# Tuning a minibinder against 7,8-dihydro-8-oxoguanine-triphosphatase

The target, 7,8-dihydro-8-oxoguanine-triphosphatase from Actinomycetota: MTDKYLAYGRLIRGGKILFLRRRPGSFLGGHWELPGGTVEPGEPPPATAVREFAEETGLTVRITGERGAHSWDDVEGRPMRIHATVYALAEDEPGDVVLNPDEHDAFAWYTPEEAAVLDLASHFRQSLED

The starting design, an 89-residue minibinder: SRSPRFRRAVELSKRLKNPKIRAAFERLLDIVEAGGPGADAKMAKILNAVQRIATKEDPRVEEVLHQFAAATDGKPEDVMYSLLAYLAR

Here is the predicted structure of the unmutated complex.
Amino acid sequence: MTDKYLAYGRLIRGGKILFLRRRPGSFLGGHWELPGGTVEPGEPPPATAVREFAEETGLTVRITGERGAHSWDDVEGRPMRIHATVYALAEDEPGDVVLNPDEHDAFAWYTPEEAAVLDLASHFRQSLED
Amino acid sequence: SRSPRFRRAVELSKRLKNPKIRAAFERLLDIVEAGGPGADAKMAKILNAVQRIATKEDPRVEEVLHQFAAATDGKPEDVMYSLLAYLAR
Repeated sequence: MTDKYLAYGRLIRGGKILFLRRRPGSFLGGHWELPGGTVEPGEPPPATAVREFAEETGLTVRITGERGAHSWDDVEGRPMRIHATVYALAEDEPGDVVLNPDEHDAFAWYTPEEAAVLDLASHFRQSLED
Repeated sequence: SRSPRFRRAVELSKRLKNPKIRAAFERLLDIVEAGGPGADAKMAKILNAVQRIATKEDPRVEEVLHQFAAATDGKPEDVMYSLLAYLAR
């Protein structure tokens, strides 16, 4: 059994959460997601959330808490278990969002209510509130 | 692409009942067999179309597909195998 870890970040401004839209020509193009990615060997998961957030949005953030965790086994039968954690983030000073267009073509600030109706992975839905 | 995984996928694709979805997986398998630059992008577009069709029949497909994407680092060939196995259940 192999474990794979993913770390994502939830950043709130004025009651709205930052989401990124996957570019249209990519897999799941047009779907919205929180910034984040795969935890690298030797990297603590909170550090992954901060690093990926900076890479994908250009924003400098810090961890303020953990909002949720979700785990599942790979369906195709590889002996792999995936663990996704969403961290609460904060900015000391708000910056401008600058996307990596190879991955995302849009960003938006959505309230939890707005986000609830997006094409969005279930492992983010638990972390929208609180 | 002539791996046991690929051969199983060919077998599973024949079990799909929706003809649009079955045709899409036939195209995906052709792309995997051919390989080459641009294969991932072509597969991603086809998988996005399959997702929309399959979600209308089973709303859980969208969620499951996100889980496959996370598990595979979004690699379209790996997502294809997982989605096919799911739909052919």

The site on the target includes a loop bearing hydrophobic Phe27 and Leu28, strand residues such as Lys4, Arg22 and Trp72, a loop from Asp74 to Arg78, and the stretch from Asp119 to His123. The binder meets it mainly through helix 4, with help from helices 3 and 5. All structures and outcomes here come from computation, not measurement. Each candidate is made from the current lead, initially the starting design, and compared with it.

## 1. Y81Q

Problem: What follows when Y81Q replaces an aromatic ring in helix 5 with an amide?

Solution: The candidate ranks about the same and is set aside. Both side chains only graze target Glu76. Binder Arg5 loses its salt bridge to Glu76 but also escapes the like charge of target Arg78, changes that may cancel.

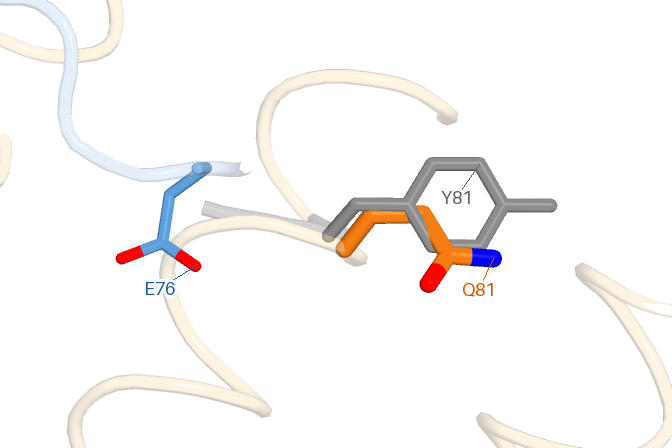
Y81Q beside target Glu76, with the old side chain gray, the new one orange and target residues blue. Here and below, any dashes link polar atoms that lie close in one sampled model; only those that persist from model to model count as bonds in the text.

## 2. D73I+S82D

Problem: How does D73I+S82D fare, removing a loop carboxylate and adding one to helix 5?

Solution: It is predicted to impair binding severely and is dropped. Binder Asp73 forms a salt bridge with target Lys4 and a hydrogen bond with Thr38, neither possible for isoleucine. Binder Asp82 could also repel target Asp74 and Glu76. The candidate cannot be placed reliably, and neither mutation can be blamed alone.

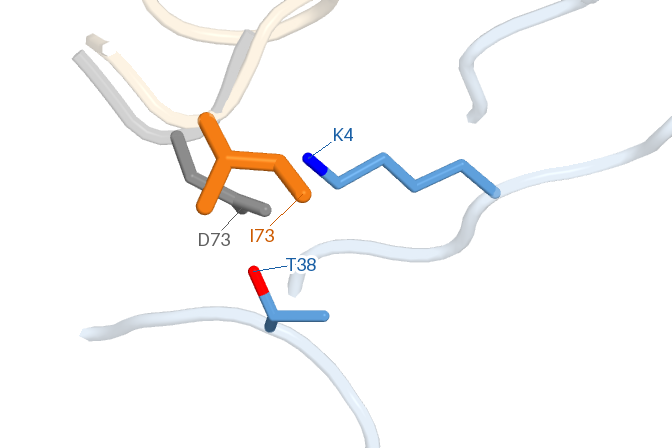
D73I laid onto the earlier design's pose, with target Lys4 and Thr38.

## 3. A70K

Problem: What does A70K do by putting a long, positive side chain in helix 4?

Solution: Predicted binding is essentially unchanged, so alanine stays. Binder Ala70 rests against target Trp72, its backbone hydrogen bonding to Lys4. In a shifted pose, lysine instead reaches target Leu6, Tyr8 and the Gly36 backbone, and pairs with Glu33. Repulsion from nearby target Arg22 may offset that salt bridge.

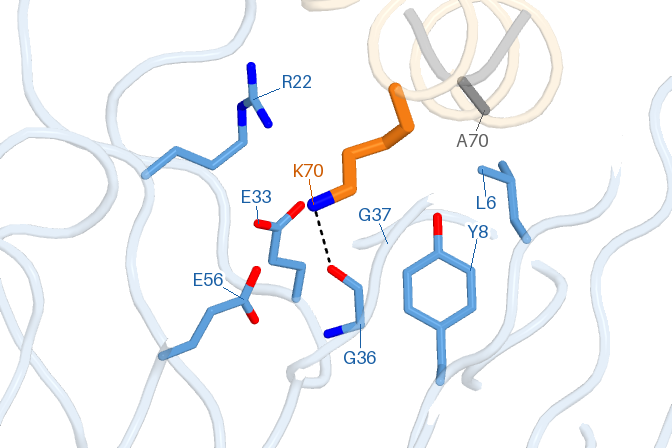
A70K with target Leu6, Tyr8, Arg22, Glu33 and Gly36.

## 4. A44E

Problem: How does helix 3 respond to the added charge of A44E?

Solution: The candidate scores level with the current lead and is not kept. Binder Ala44 sits against target Ser26 and Phe27, whereas glutamate only skims that loop. A new hydrogen bond from binder Glu62 to target His31 may compensate.

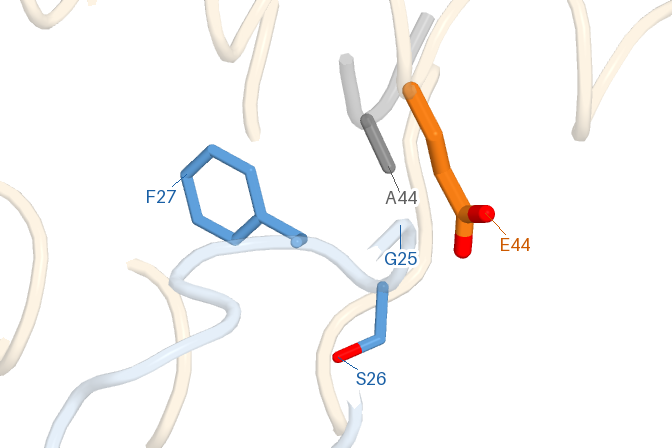
A44E with target Gly25, Ser26 and Phe27.

## 5. L65Y

Problem: What comes of L65Y, which trades a branched side chain in helix 4 for a ring?

Solution: This candidate is expected to be a weaker binder, and leucine remains. Binder Leu65 lies against target Phe27. With tyrosine no dependable arrangement emerges, so crowding by the larger, rigid ring is only a plausible explanation.

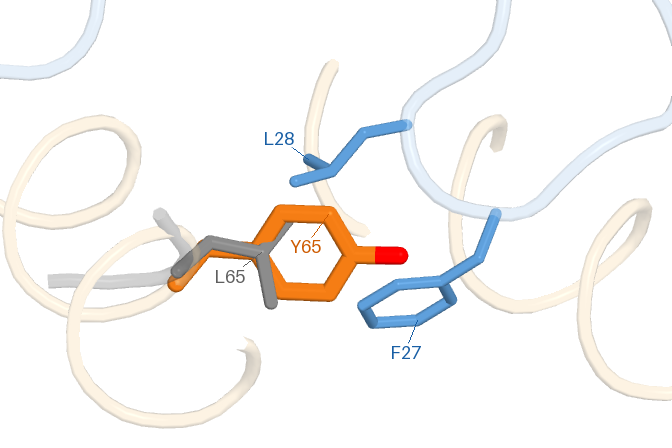
L65Y with target Phe27 and Leu28.

## 6. H66M

Problem: What happens when H66M makes a helix 4 side chain flexible and nonpolar?

Solution: The ranking hardly moves, and histidine is retained. Methionine covers the same target residues, Leu28, His31 and Ala121, suggesting that either side chain can fill this space in the starting design.

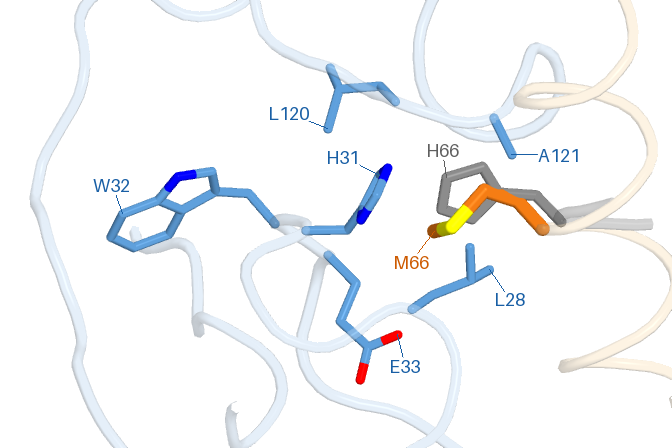
H66M with target Leu28, His31 and Ala121.

## 7. A71G

Problem: What is the effect of removing a methyl group from helix 4 with A71G?

Solution: The two designs rank alike, so the current lead stands. Binder Ala71 touches target Ile82 and makes a backbone hydrogen bond to Lys4, while glycine only brushes them. The contacts do not explain why this loosening is tolerated.

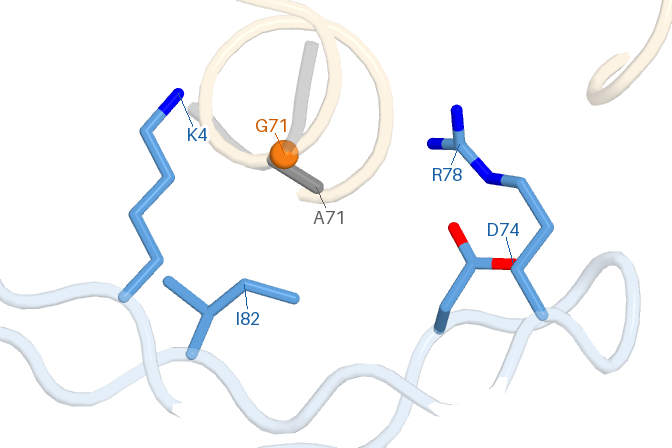
A71G with target Lys4, Asp74, Arg78 and Ile82.

## 8. A69L

Problem: How does A69L, a larger aliphatic side chain in helix 4, compare?

Solution: It is predicted to bind far more tightly and becomes the current lead. Binder Ala69 reaches only target Phe27, but leucine also meets Leu28 and Arg22. It probably fills space that alanine leaves empty, burying more of the hydrophobic loop. Meanwhile binder His66 moves from target Leu28 and His31 to Asp119 and Leu120.

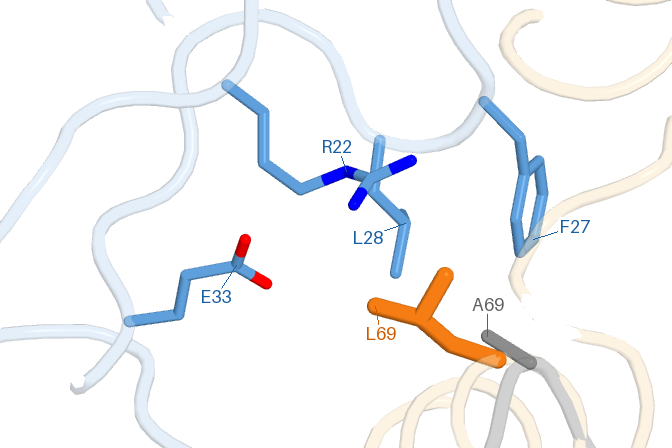
A69L with target Arg22, Phe27, Leu28 and Glu33.

## 9. V79M

Problem: What results from lengthening a helix 5 side chain with V79M?

Solution: The candidate ranks lower and is discarded. Methionine touches target Phe27 as valine does, but binder Leu69 loses contact with Phe27 and Leu28. The longer side chain seems to disturb its neighbour's fit.

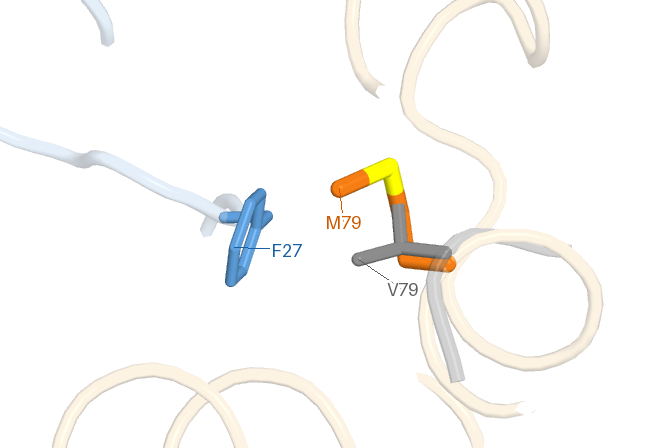
V79M with target Phe27.

## 10. A44Y

Problem: How does A44Y fare, placing an aromatic ring in helix 3?

Solution: It scores below the current lead, which keeps alanine. Binder Ala44 now contacts only target Ser26, and tyrosine adds Phe27, but binder His66 comes away from target Asp119. The ring may nudge the wider interface out of position, though the contacts leave the cause uncertain.

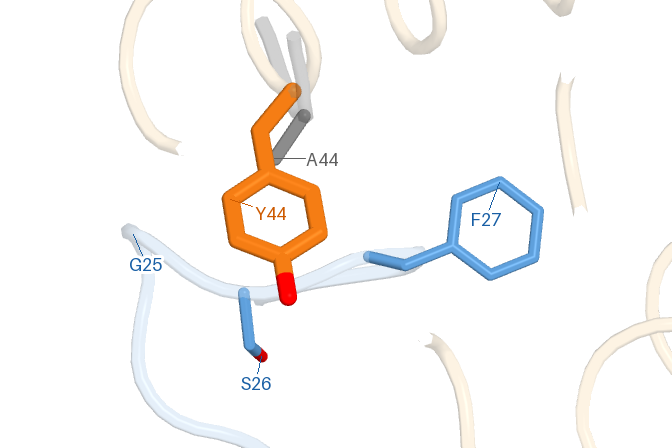
A44Y with target Gly25, Ser26 and Phe27.

## 11. Q67S

Problem: What follows when Q67S shortens a polar side chain in helix 4?

Solution: The mutation is predicted to impair binding and is not adopted. Binder Gln67 lies against target Trp72, while serine offers a hydrogen bond instead. Hydrogen bonds from binder Glu63 to the target Ser122 backbone and from binder His66 to target Asp119 disappear. Glutamine's longer reach may help seat the helix.

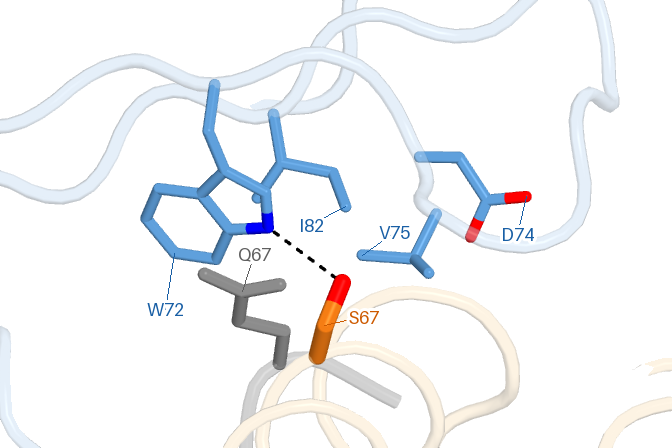
Q67S with target Trp72, Asp74, Val75 and Ile82.

## 12. A41E

Problem: What does A41E do by adding a carboxylate to helix 3?

Solution: The candidate ranks higher and takes over as the current lead. Binder Ala41 scarcely reaches target Gly25, whereas glutamate settles against it. Binder Gln67 also gains target Val75, and binder Ser82 hydrogen bonds to target Glu76. The glutamate forms no salt bridge with the target, so its length may matter more than its charge.

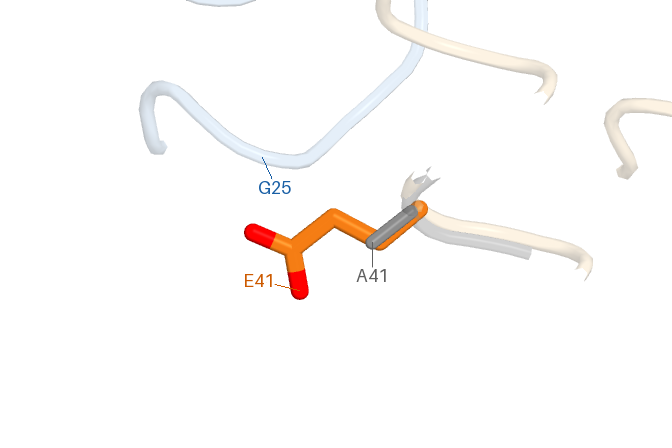
A41E with target Gly25.

## 13. L65V+A71K

Problem: How does L65V+A71K compare, shrinking one helix 4 side chain and extending another?

Solution: Expected binding is about the same, and neither mutation is kept. Binder Val65 touches target Leu28 as well as Phe27. Binder Lys71 retains the backbone bond to target Lys4 and trades Ile82 for Met80 and salt bridges with Asp74 and Glu76, but approaches positive Arg78. The mutations may each be neutral or may cancel.

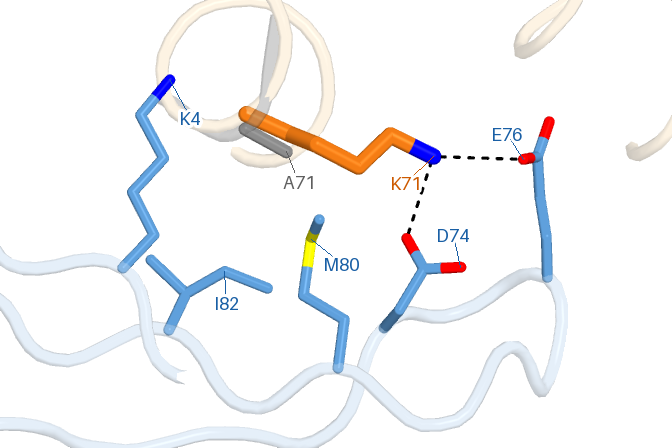
A71K with target Lys4, Asp74, Glu76, Met80 and Ile82.

## 14. L65A

Problem: What happens when L65A alone cuts this side chain to a methyl group?

Solution: It is predicted to improve binding and is carried forward. Where leucine meets only target Phe27, alanine meets Phe27 and Leu28, and binder His66 regains Leu28. A small residue probably lets helix 4 nestle closer to the loop, consistent with tyrosine's poor showing here.

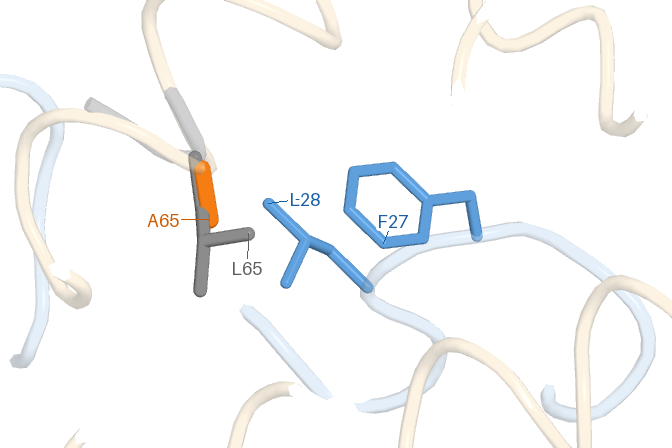
L65A with target Phe27 and Leu28.

## 15. Q51V

Problem: What is the effect of Q51V, which makes a helix 3 position hydrophobic?

Solution: The ranking holds steady, so glutamine stays. Binder Gln51 contacts target Leu28, and valine contacts Phe27 instead. Exchanging one hydrophobic partner for its neighbour appears to be an even trade.

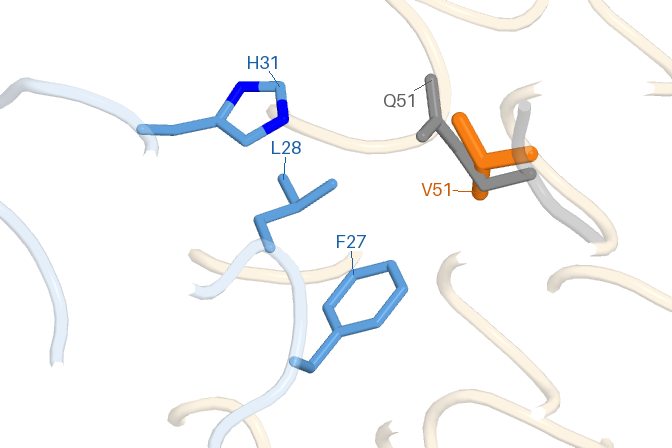
Q51V with target Phe27, Leu28 and His31.

## 16. L69F+Y81R

Problem: How does L69F+Y81R fare, adding a ring to helix 4 and a charge to helix 5?

Solution: The candidate is expected to be a much weaker binder and is dropped. Binder Phe69 keeps leucine's target partners, Arg22, Phe27 and Leu28, but binder Ala65 loses Leu28. Binder Arg81 makes no lasting contact where tyrosine grazes target Glu76. The rigid phenylalanine may prop the helix away from the loop, although its effect cannot be separated from arginine's.

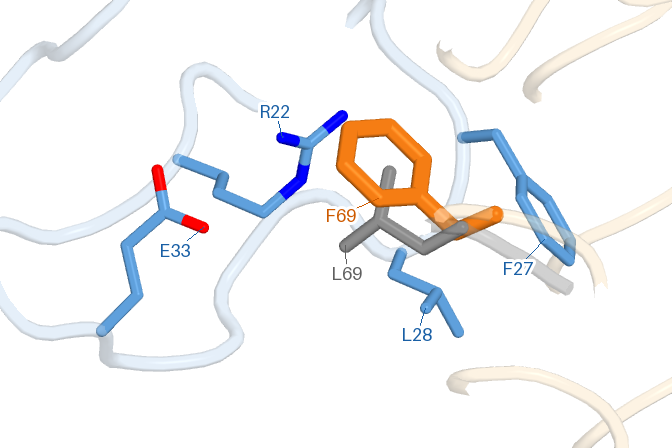
L69F with target Arg22, Phe27, Leu28 and Glu33.

## 17. A70W

Problem: What comes of introducing an indole into helix 4 with A70W?

Solution: It is predicted to bind more weakly, so alanine remains. Tryptophan keeps alanine's contacts, adds target Ile82, Ala121 and His123, and hydrogen bonds to Tyr8. However, binder Glu62 loses its packing against target Asp119, and binder Glu63 loosens from target Ser122. Accommodating the indole may cost more than its new contacts return.

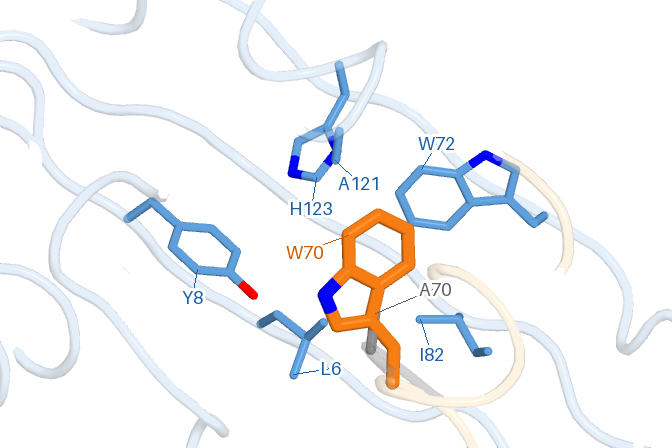
A70W with target Leu6, Tyr8, Trp72, Ile82, Ala121 and His123.

## 18. K45N+F68I

Problem: What results from K45N+F68I, removing a charge from helix 3 and a ring from helix 4?

Solution: The candidate scores above the current lead and replaces it. Binder Asn45, like lysine, only skirts target Gly25. Binder Ile68 keeps phenylalanine's contact with target Val75, which binder Val64 now joins. Closer aliphatic packing may explain the gain, but neither mutation is tested alone.

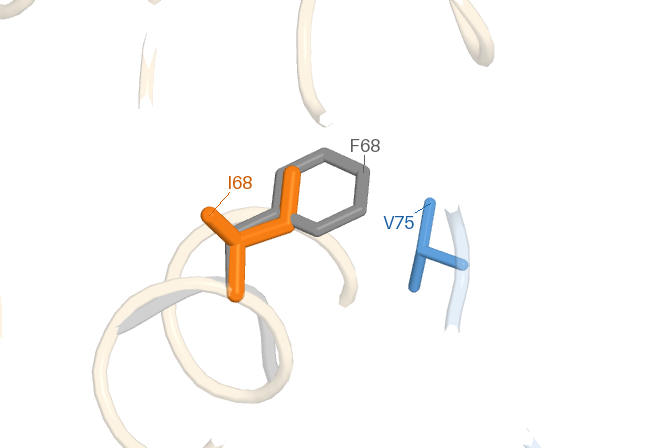
F68I with target Val75.

## What this target wants from a binder

The best design overall carries A41E+K45N+L65A+F68I+A69L. It ranks far higher than the start, and its interface is predicted with confidence.

Its sequence: SRSPRFRRAVELSKRLKNPKIRAAFERLLDIVEAGGPGADEKMANILNAVQRIATKEDPRVEEVAHQILAATDGKPEDVMYSLLAYLAR

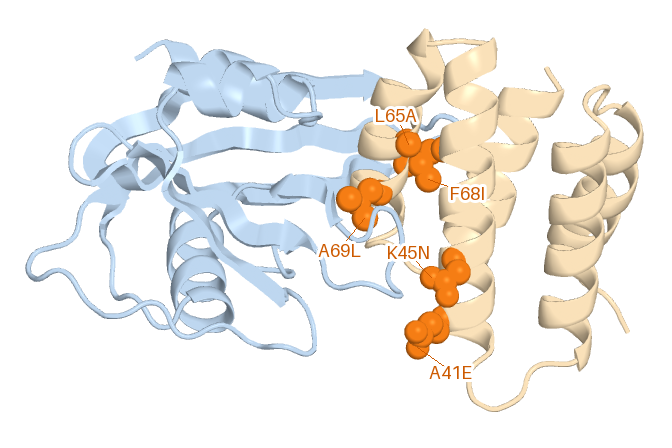
The whole final complex, with the target pale blue, the binder pale orange and side chains that differ from the start as orange spheres.

The predictions favor a close fit around target Phe27 and Leu28, with leucine at binder position 69, a small alanine at 65 and compact valine at 79. They also favor binder Glu41 against target Gly25 and, as a pair, binder Asn45 and Ile68, the latter against target Val75.

The favored designs retain binder Gln67 on target Trp72, binder Asp73 beside target Lys4 and Thr38, and binder Glu62, Glu63 and His66 along target Asp119 to Ser122.

The predictions disfavor tyrosine at binder positions 44 and 65, tryptophan at 70, methionine at 79 and serine at 67, and strongly disfavor the pairs D73I+S82D and L69F+Y81R. Candidates with new lysine salt bridges at 70 or 71 show no net gain. On this surface, the modelled preference is for side chains sized to the available space, and added contacts alone do not ensure a higher rank.